# Side chains at the interface of a minibinder and an aminoacyl-tRNA hydrolase

The starting design is an 81-residue helical minibinder modelled against the aminoacyl-tRNA hydrolase of Trachymyrmex septentrionalis. All structures and outcomes here are computed, and none has been confirmed by experiment.

Target: MYSKRKKKFRMIKKRVALDEYVFYSILNTDIPMELGVAASMITRGILCLYNKLVIDRIKNPYIVQWHSGEHIIVLRGYNHKHLKYLKNETKFVALGTHATYHRWYHNRIMLVLSVFGRKEEIENVFDRLSYLR

Starting design: MSDKFMEMLQKVVTIAAKKFIAYMRENGGFTVEQLDKLSDKQKEKLAKKAVEANKKELSKKEAEILAKNLMNTDPDKILGQ

The two are predicted to dock like this:
């Protein structure tokens, strides 16, 4: 029967898949932004989210784990409504989220959604909800 | 936004976020409020690391805008710039 070779592959595959924590930034591509502006909005969002998590006693260990790879992924979002929906759906599985808004009068539009969490859980939500890569 | 734009954005953000996070860690886990208190020169110094890492793929204009504005852009004023 399949012995230690198959068991070894399962352990290696399981270890690689299980404990990766990632920052995602979903950019509202319906808003025209030059490269420097988009990068600024995304970086600010990641820093705000990082700061919330690093000072949280319960969530800090996941940030410590994140530092082993420091993986950041930037994704396309369709528009404000899409980002708002993603934020609502990811808050149940994410360790943290942060929305960066452009505001005027009584209105606001989400420019970037930043999400931190376990890669498998977050990407299952994104794949189910369809998004631009 | 083009695939090339998103690829460059990914590269720039990866370097920039790590540099600012490293600064925060080295300075006692700075809050976002404390990061906003950095001088424009200190912010530009940190931003230059991202610019230098990507200078072969950035136009001169893009590199200049990135270096000056990375943490200085007000979300409420993006449509005027």
């Amino acid at each position: 029967m399949y012995s230690k070779r198959k068991k070894k592959f399962r352990m290696i595959k399981k270890r690689v898949a299980l404990d990766e924590y990632v920052f995602y930034s979903i950019l509202n591509t319906d808003i025209p932004m030059e490269l420097g502006v988009a990068a600024s909005m995304i970086t600010r969002g990641i820093l705000c989210l990082y700061n919330k998590l690093v000072i949280d006693r319960i969530k800090n260990p996941y940030i410590v784990q994140w530092h082993s790879g420091e993986h950041i992924i930037v994704l396309r979002g369709y528009n404000h409504k899409h980002l708002k929906y993603l934020k609502n759906e990811t808050k149940f599985v994410a360790l943290g989220t942060h929305a960066t808004y452009h505001r005027w009068y009584h209105n606001r539009i989400m420019l970037v959604l930043s999400v931190f969490g376990r890669k498998e859980e977050i990407e299952n939500v994104f794949d189910r909800l369809s998004y631009l890569r | 936004m083009s695939d090339k734009f998103m690829e460059m954005l990914q590269k720039v953000v990866t370097i920039a976020a790590k540099k600012f996070i490293a600064y925060m860690r080295e300075n006692g886990g700075f809050t976002v409020e404390q990061l906003d208190k950095l001088s424009d020169k200190q912010k530009e110094k940190l931003a230059k690391k991202a610019v230098e890492a990507n200078k072969k793929e950035l136009s001169k204009k893009e590199a200049e805008i990135l270096a000056k504005n990375l943490m200085n852009t007000d979300p409420d004023k993006i449509l005027g710039q």

The binder's first helix lies across a target helix, from L35 to N51, and a target strand, from I72 to R76. Its second helix meets target R44 and C48, and its long C-terminal loop runs past target S40 and M41 to H102 and R103. Each step tests one mutation in the current lead, the best design so far.

## The loops and the first helix

The first step, F30M, would seem to leave predicted affinity much higher. In the loop after the first helix, phenylalanine and methionine alike only graze target N51, but binder V32 gains a backbone hydrogen bond to that residue. The more flexible methionine may let the neighboring backbone settle against the target. F30M is carried forward.

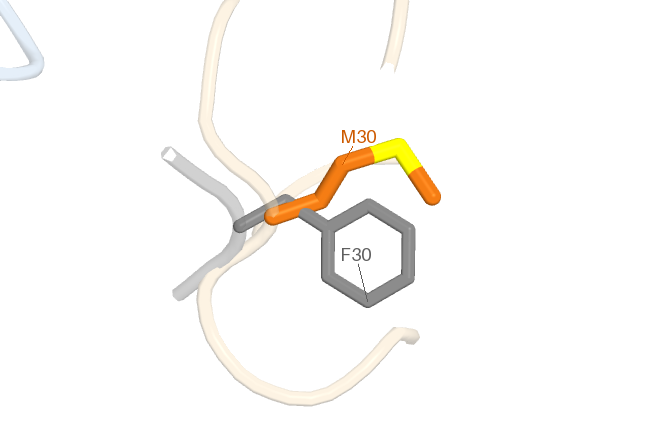
F30M in close-up, with the old side chain gray and the new one orange; target residues, wherever drawn, are blue. Only one of the repeated predictions is pictured each time, with dashes for its possible hydrogen bonds; the text counts only contacts that most of the models share.

It seems that L79V, placed in the current lead, is unfavorable to predicted binding. Either residue rests against target H102 from the C-terminal loop, though the shorter valine may cover the ring less well. Leucine stays.

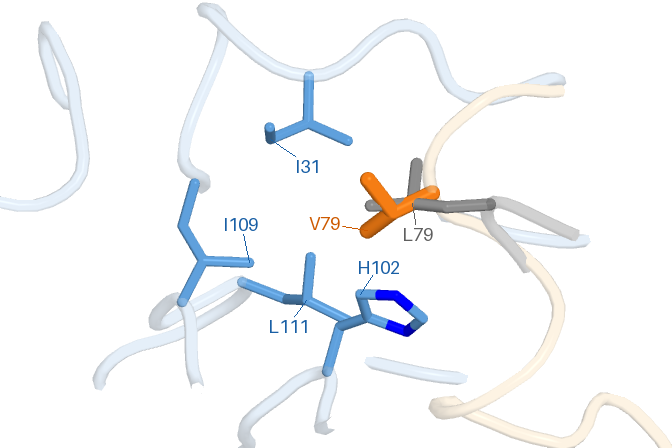
L79V with target I31, H102, I109 and L111.

Q10N likely makes the binder looser in the model. Like glutamine, asparagine reaches from the first helix to hydrogen-bond with the backbone of target I72 and V74, so the local contacts do not explain the drop. Elsewhere, binder F5 loses its packing against target A38, as does binder M71 against target R44. Glutamine is kept.

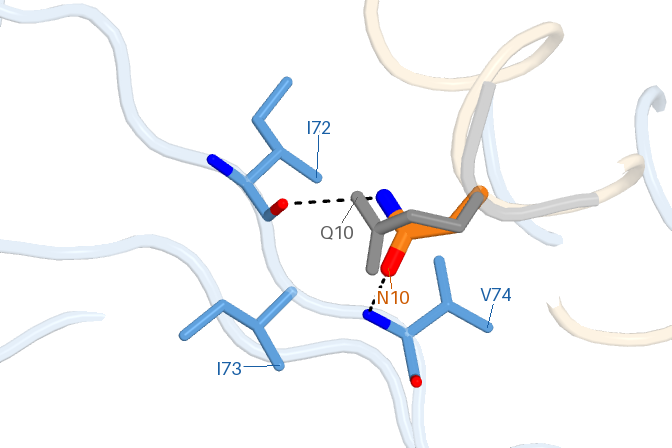
Q10N beside target I72, I73 and V74.

L70D appears to leave computed affinity far lower, and is discarded. This loop leucine lies against target A39 and S40, whereas aspartate finds no lasting partner. The whole binder shifts, and its V32 leaves target L47, C48 and N51. The cost of burying a charge where a nonpolar side chain sat is a plausible cause.

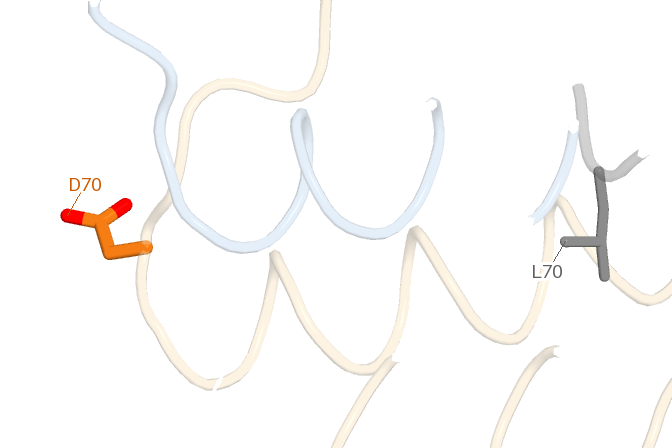
L70D, with the earlier binder superimposed on the new pose.

In the current lead, F5D seems favorable to modelled binding. Near the start of the first helix, phenylalanine touches target E34, L35 and A38, while aspartate keeps only L35. Some packing is lost elsewhere too, but binder M6 gains contact with target V74, binder K18 a salt bridge to target E70, and binder L70 a backbone hydrogen bond to target S40. Removing the ring may let the helix seat differently. F5D joins F30M in the lead.

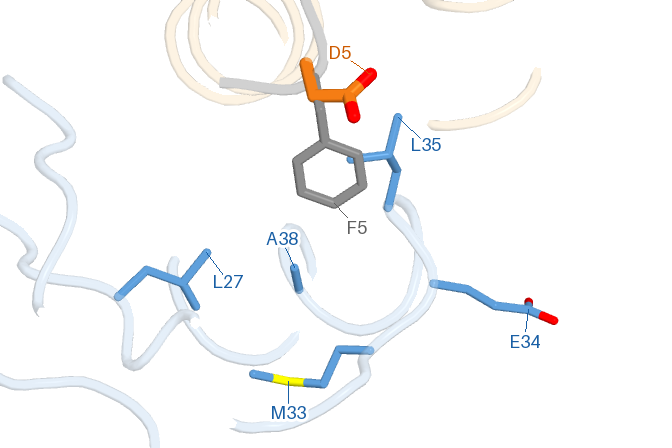
F5D with target L27, M33, E34, L35 and A38.

T73Y likely makes the binder neither tighter nor looser in the prediction. The loop threonine hydrogen-bonds to target S40 and touches M41, while tyrosine leans on target V37 and S40. New packing may offset the lost bond, and the lead keeps threonine.

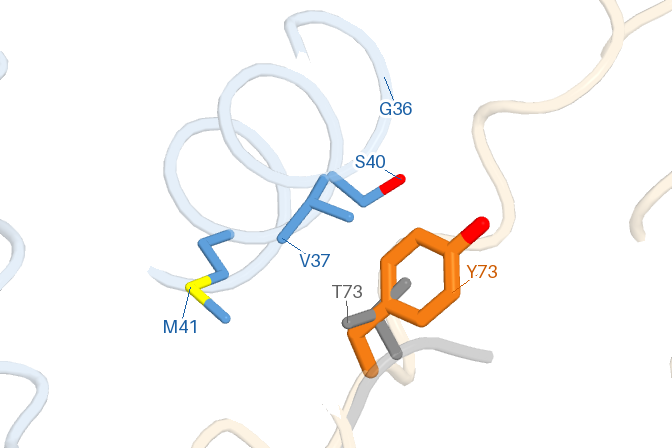
T73Y among target G36, V37, S40 and M41.

## The target strands and the binder's termini

It would seem that T14V leaves predicted affinity where it was. Replacing a hydroxyl with a methyl turns a glancing contact between the first helix and target I72 into closer packing, but this brings no clear benefit and is not adopted.

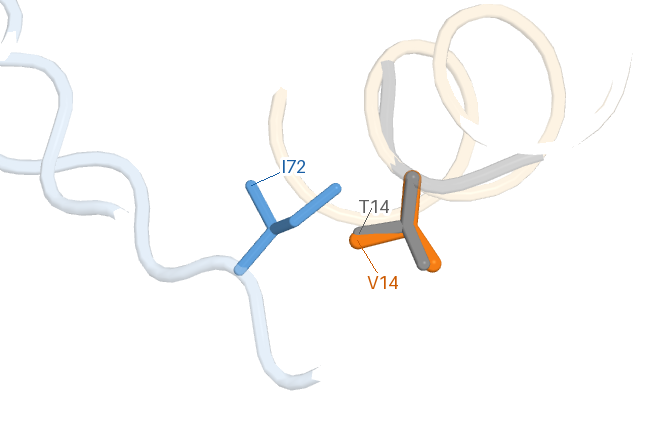
T14V next to target I72.

Q10S seems inconsequential for computed binding, so glutamine remains. Serine touches target V74 but gives up glutamine's hydrogen bonds to the strand backbone. Since asparagine keeps those bonds and fares worse, they evidently do not decide the ranking at this position.

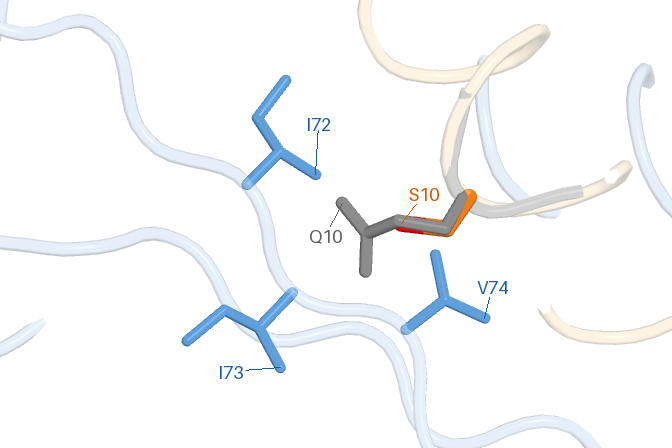
Q10S beside target I72, I73 and V74.

Q81K is expected to make the binder neither tighter nor looser, and is set aside. Neither side chain holds a contact with the target from the C-terminus, so the added charge probably has nothing to pair with.

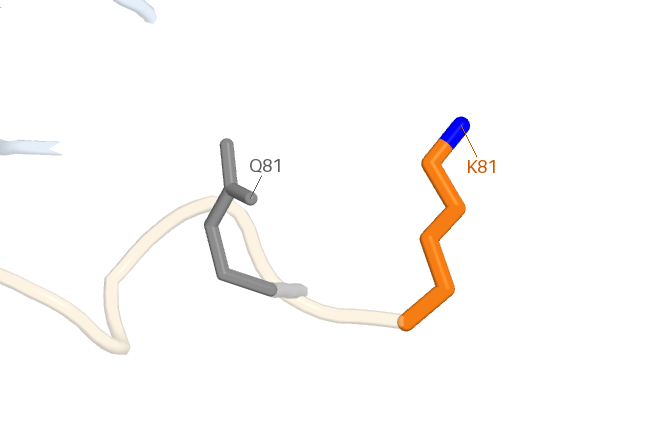
Q81K, with the earlier binder overlaid on the new pose.

D3E would seem to leave modelled affinity unchanged. Either acid forms a salt bridge from the first helix to target R76, suggesting that the pairing can absorb an extra methylene. Aspartate stays.

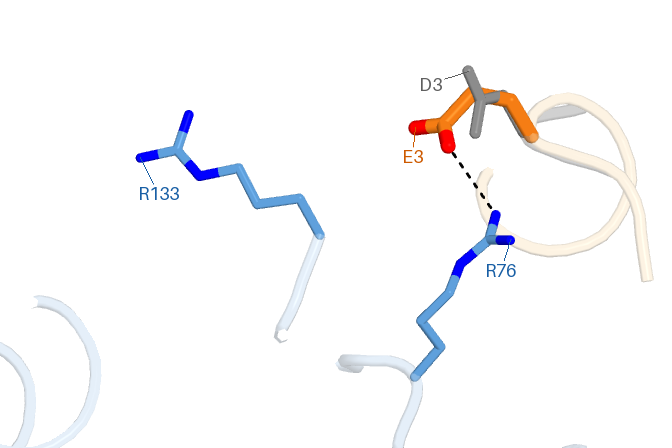
D3E with target R76 and R133.

It seems that I78N matters little to predicted binding. The loop isoleucine nestles among target M33, V37, M41 and L111, and the polar asparagine lets go of that whole patch. New contacts elsewhere, including a hydrogen bond from binder N69 to the backbone of target A39, may compensate. The lead retains isoleucine.

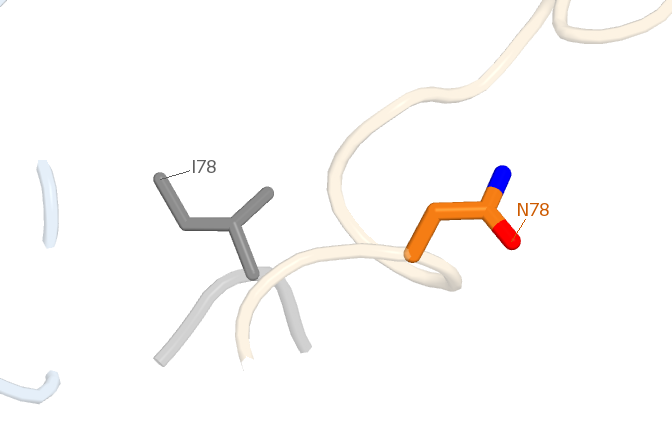
I78N, with the earlier binder superimposed on the new pose.

D76N likely makes the modelled binder no tighter and no looser, and is not kept. This loop position loses a backbone hydrogen bond to target H102 but still bonds to the backbone of target R103, a job that apparently needs no charge.

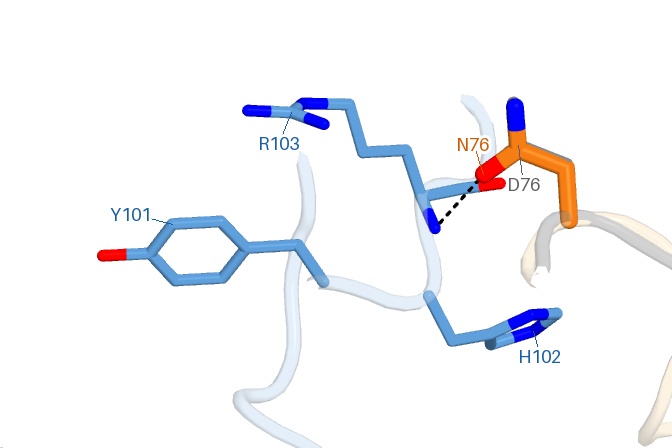
D76N alongside target Y101, H102 and R103.

## The edges of the interface

R25S appears to leave computed affinity about level. Late in the first helix, arginine lies against target H67 and hydrogen-bonds to it, while serine makes no persistent contact. That interaction may be worth little, or small rearrangements elsewhere may balance its loss. Arginine remains.

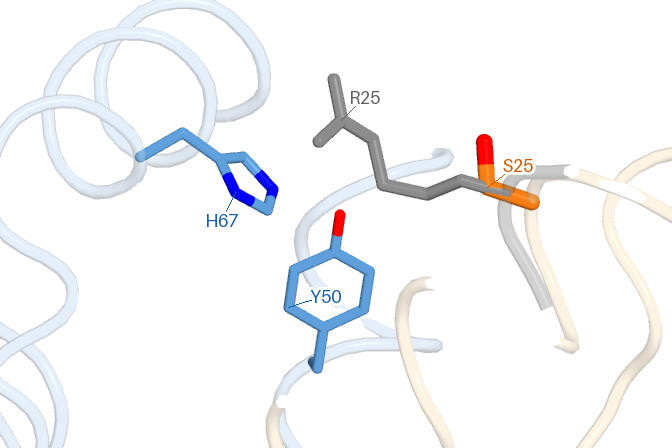
R25S with target Y50 and H67.

Placed in the current lead, Q81S seems to have no real bearing on predicted binding. Serine just brushes target H102, where glutamine has no stable contact. As with lysine, the terminus appears to contribute little, and the lead is unchanged.

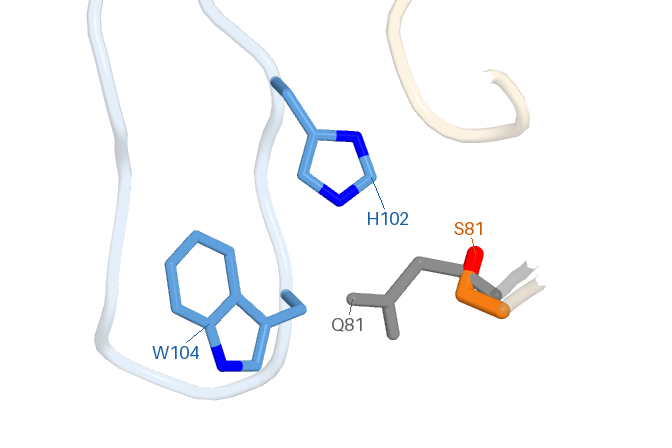
Q81S near target H102 and W104.

## The target's central helix and neighboring strand

V13W likely makes a far looser binder in the model. From the first helix, valine fits against target A39, I42 and V74, where helix meets strand. Tryptophan trades target V74 for packing and a hydrogen bond with target T43, while the salt bridge from binder K18 to target E70 and the backbone bond from binder M71 to target R44 disappear. The indole is probably too bulky for this recess, so valine stays.

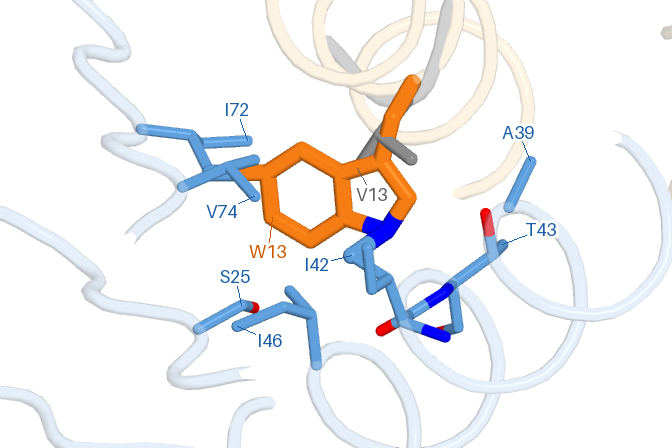
V13W among target A39, I42, T43, I46, I72 and V74.

It would seem that P75D leaves predicted affinity much as it was. The loop proline contacts target M41, R44 and T100, with a backbone hydrogen bond to target H102. Aspartate keeps only R44 but forms a salt bridge with it, perhaps an even exchange. Proline is retained.

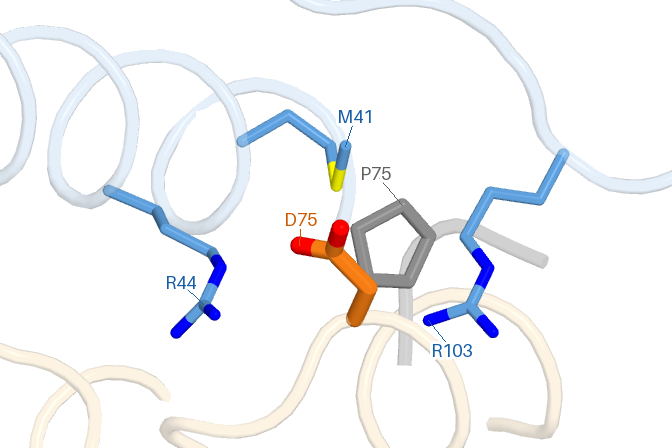
P75D with target M41, R44 and R103, the earlier binder overlaid on the new pose.

I65L, in the fourth helix, seems neutral for modelled binding and is not carried forward. The two isomers offer similar nonpolar surface, and each rests on target L35.

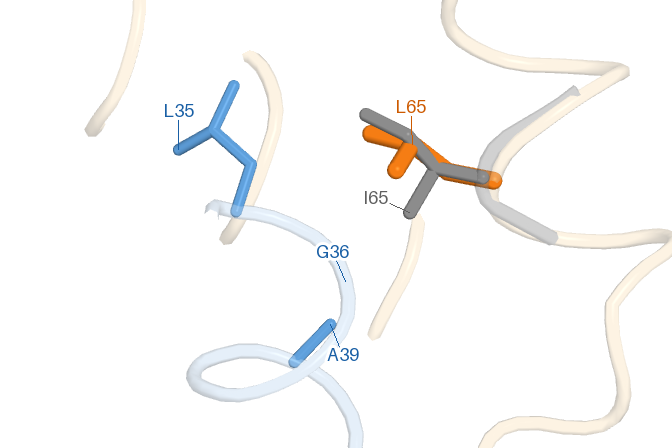
I65L beside target L35, G36 and A39.

Q10W likely neither tightens nor loosens predicted binding. Tryptophan keeps the hydrogen bond to the backbone of target I72, and packs against target V74 instead of bonding to it. This position apparently has room for a ring that binder position 13 does not, but glutamine stays.

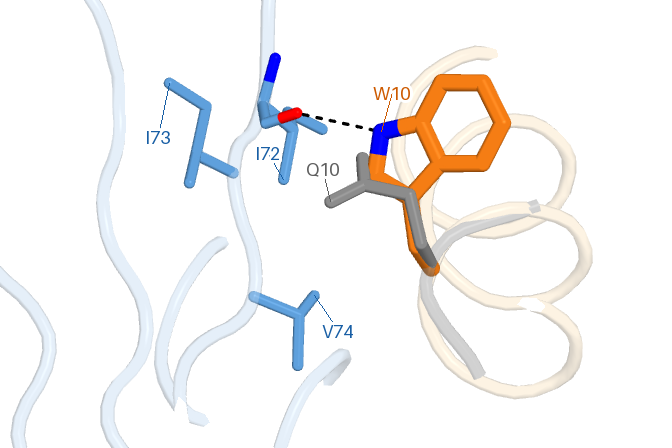
Q10W beside target I72, I73 and V74.

M71L appears to leave computed affinity where it was, and methionine is kept. Leucine loses side-chain packing with target R44 but preserves the loop's backbone hydrogen bond to it and the contact with target L47, which may be enough.

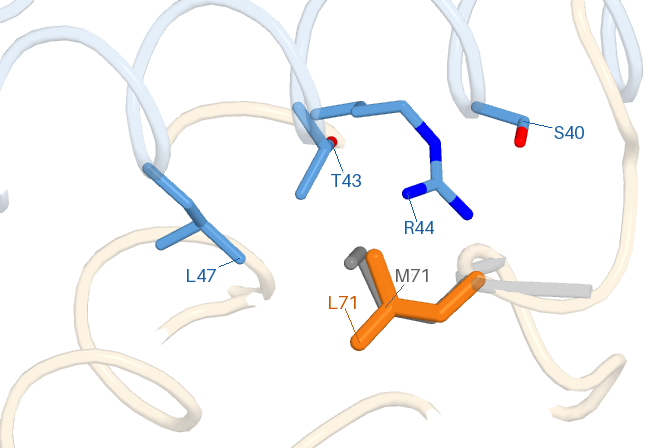
M71L with target S40, T43, R44 and L47.

## The interface as a whole

The best design of the series carries F30M and F5D, and is predicted to bind far better than the start, with a confidently modelled interface.

Final design: MSDKDMEMLQKVVTIAAKKFIAYMRENGGMTVEQLDKLSDKQKEKLAKKAVEANKKELSKKEAEILAKNLMNTDPDKILGQ

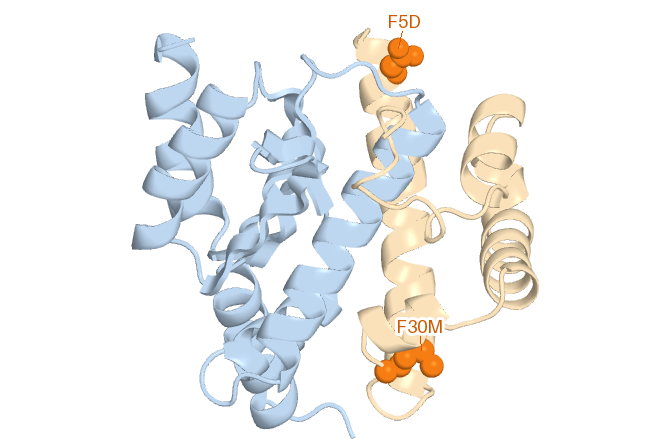
The final complex, with the target pale blue, the binder pale orange and the side chains changed by F5D and F30M as orange spheres.

The predictions favor a binder that covers the target's central helix with well-sized nonpolar side chains. The clearest cases sit by target A39: a compact valine at binder position 13 and a leucine at 70. Binder L9, F20 and I21 extend that surface, though they are untested. Leucine is preferred to valine at binder position 79, against target H102, while methionine at binder position 30 and aspartate at 5 each outperform phenylalanine, possibly through effects on other contacts.

Binder positions 3, 14, 25, 65, 71, 73, 75, 76, 78 and 81 tolerate the single mutations tried, and position 10 accepts glutamine, serine or tryptophan. The predictions argue against asparagine at 10 and valine at 79, and most strongly against a bulky ring at 13 or a negative charge at 70.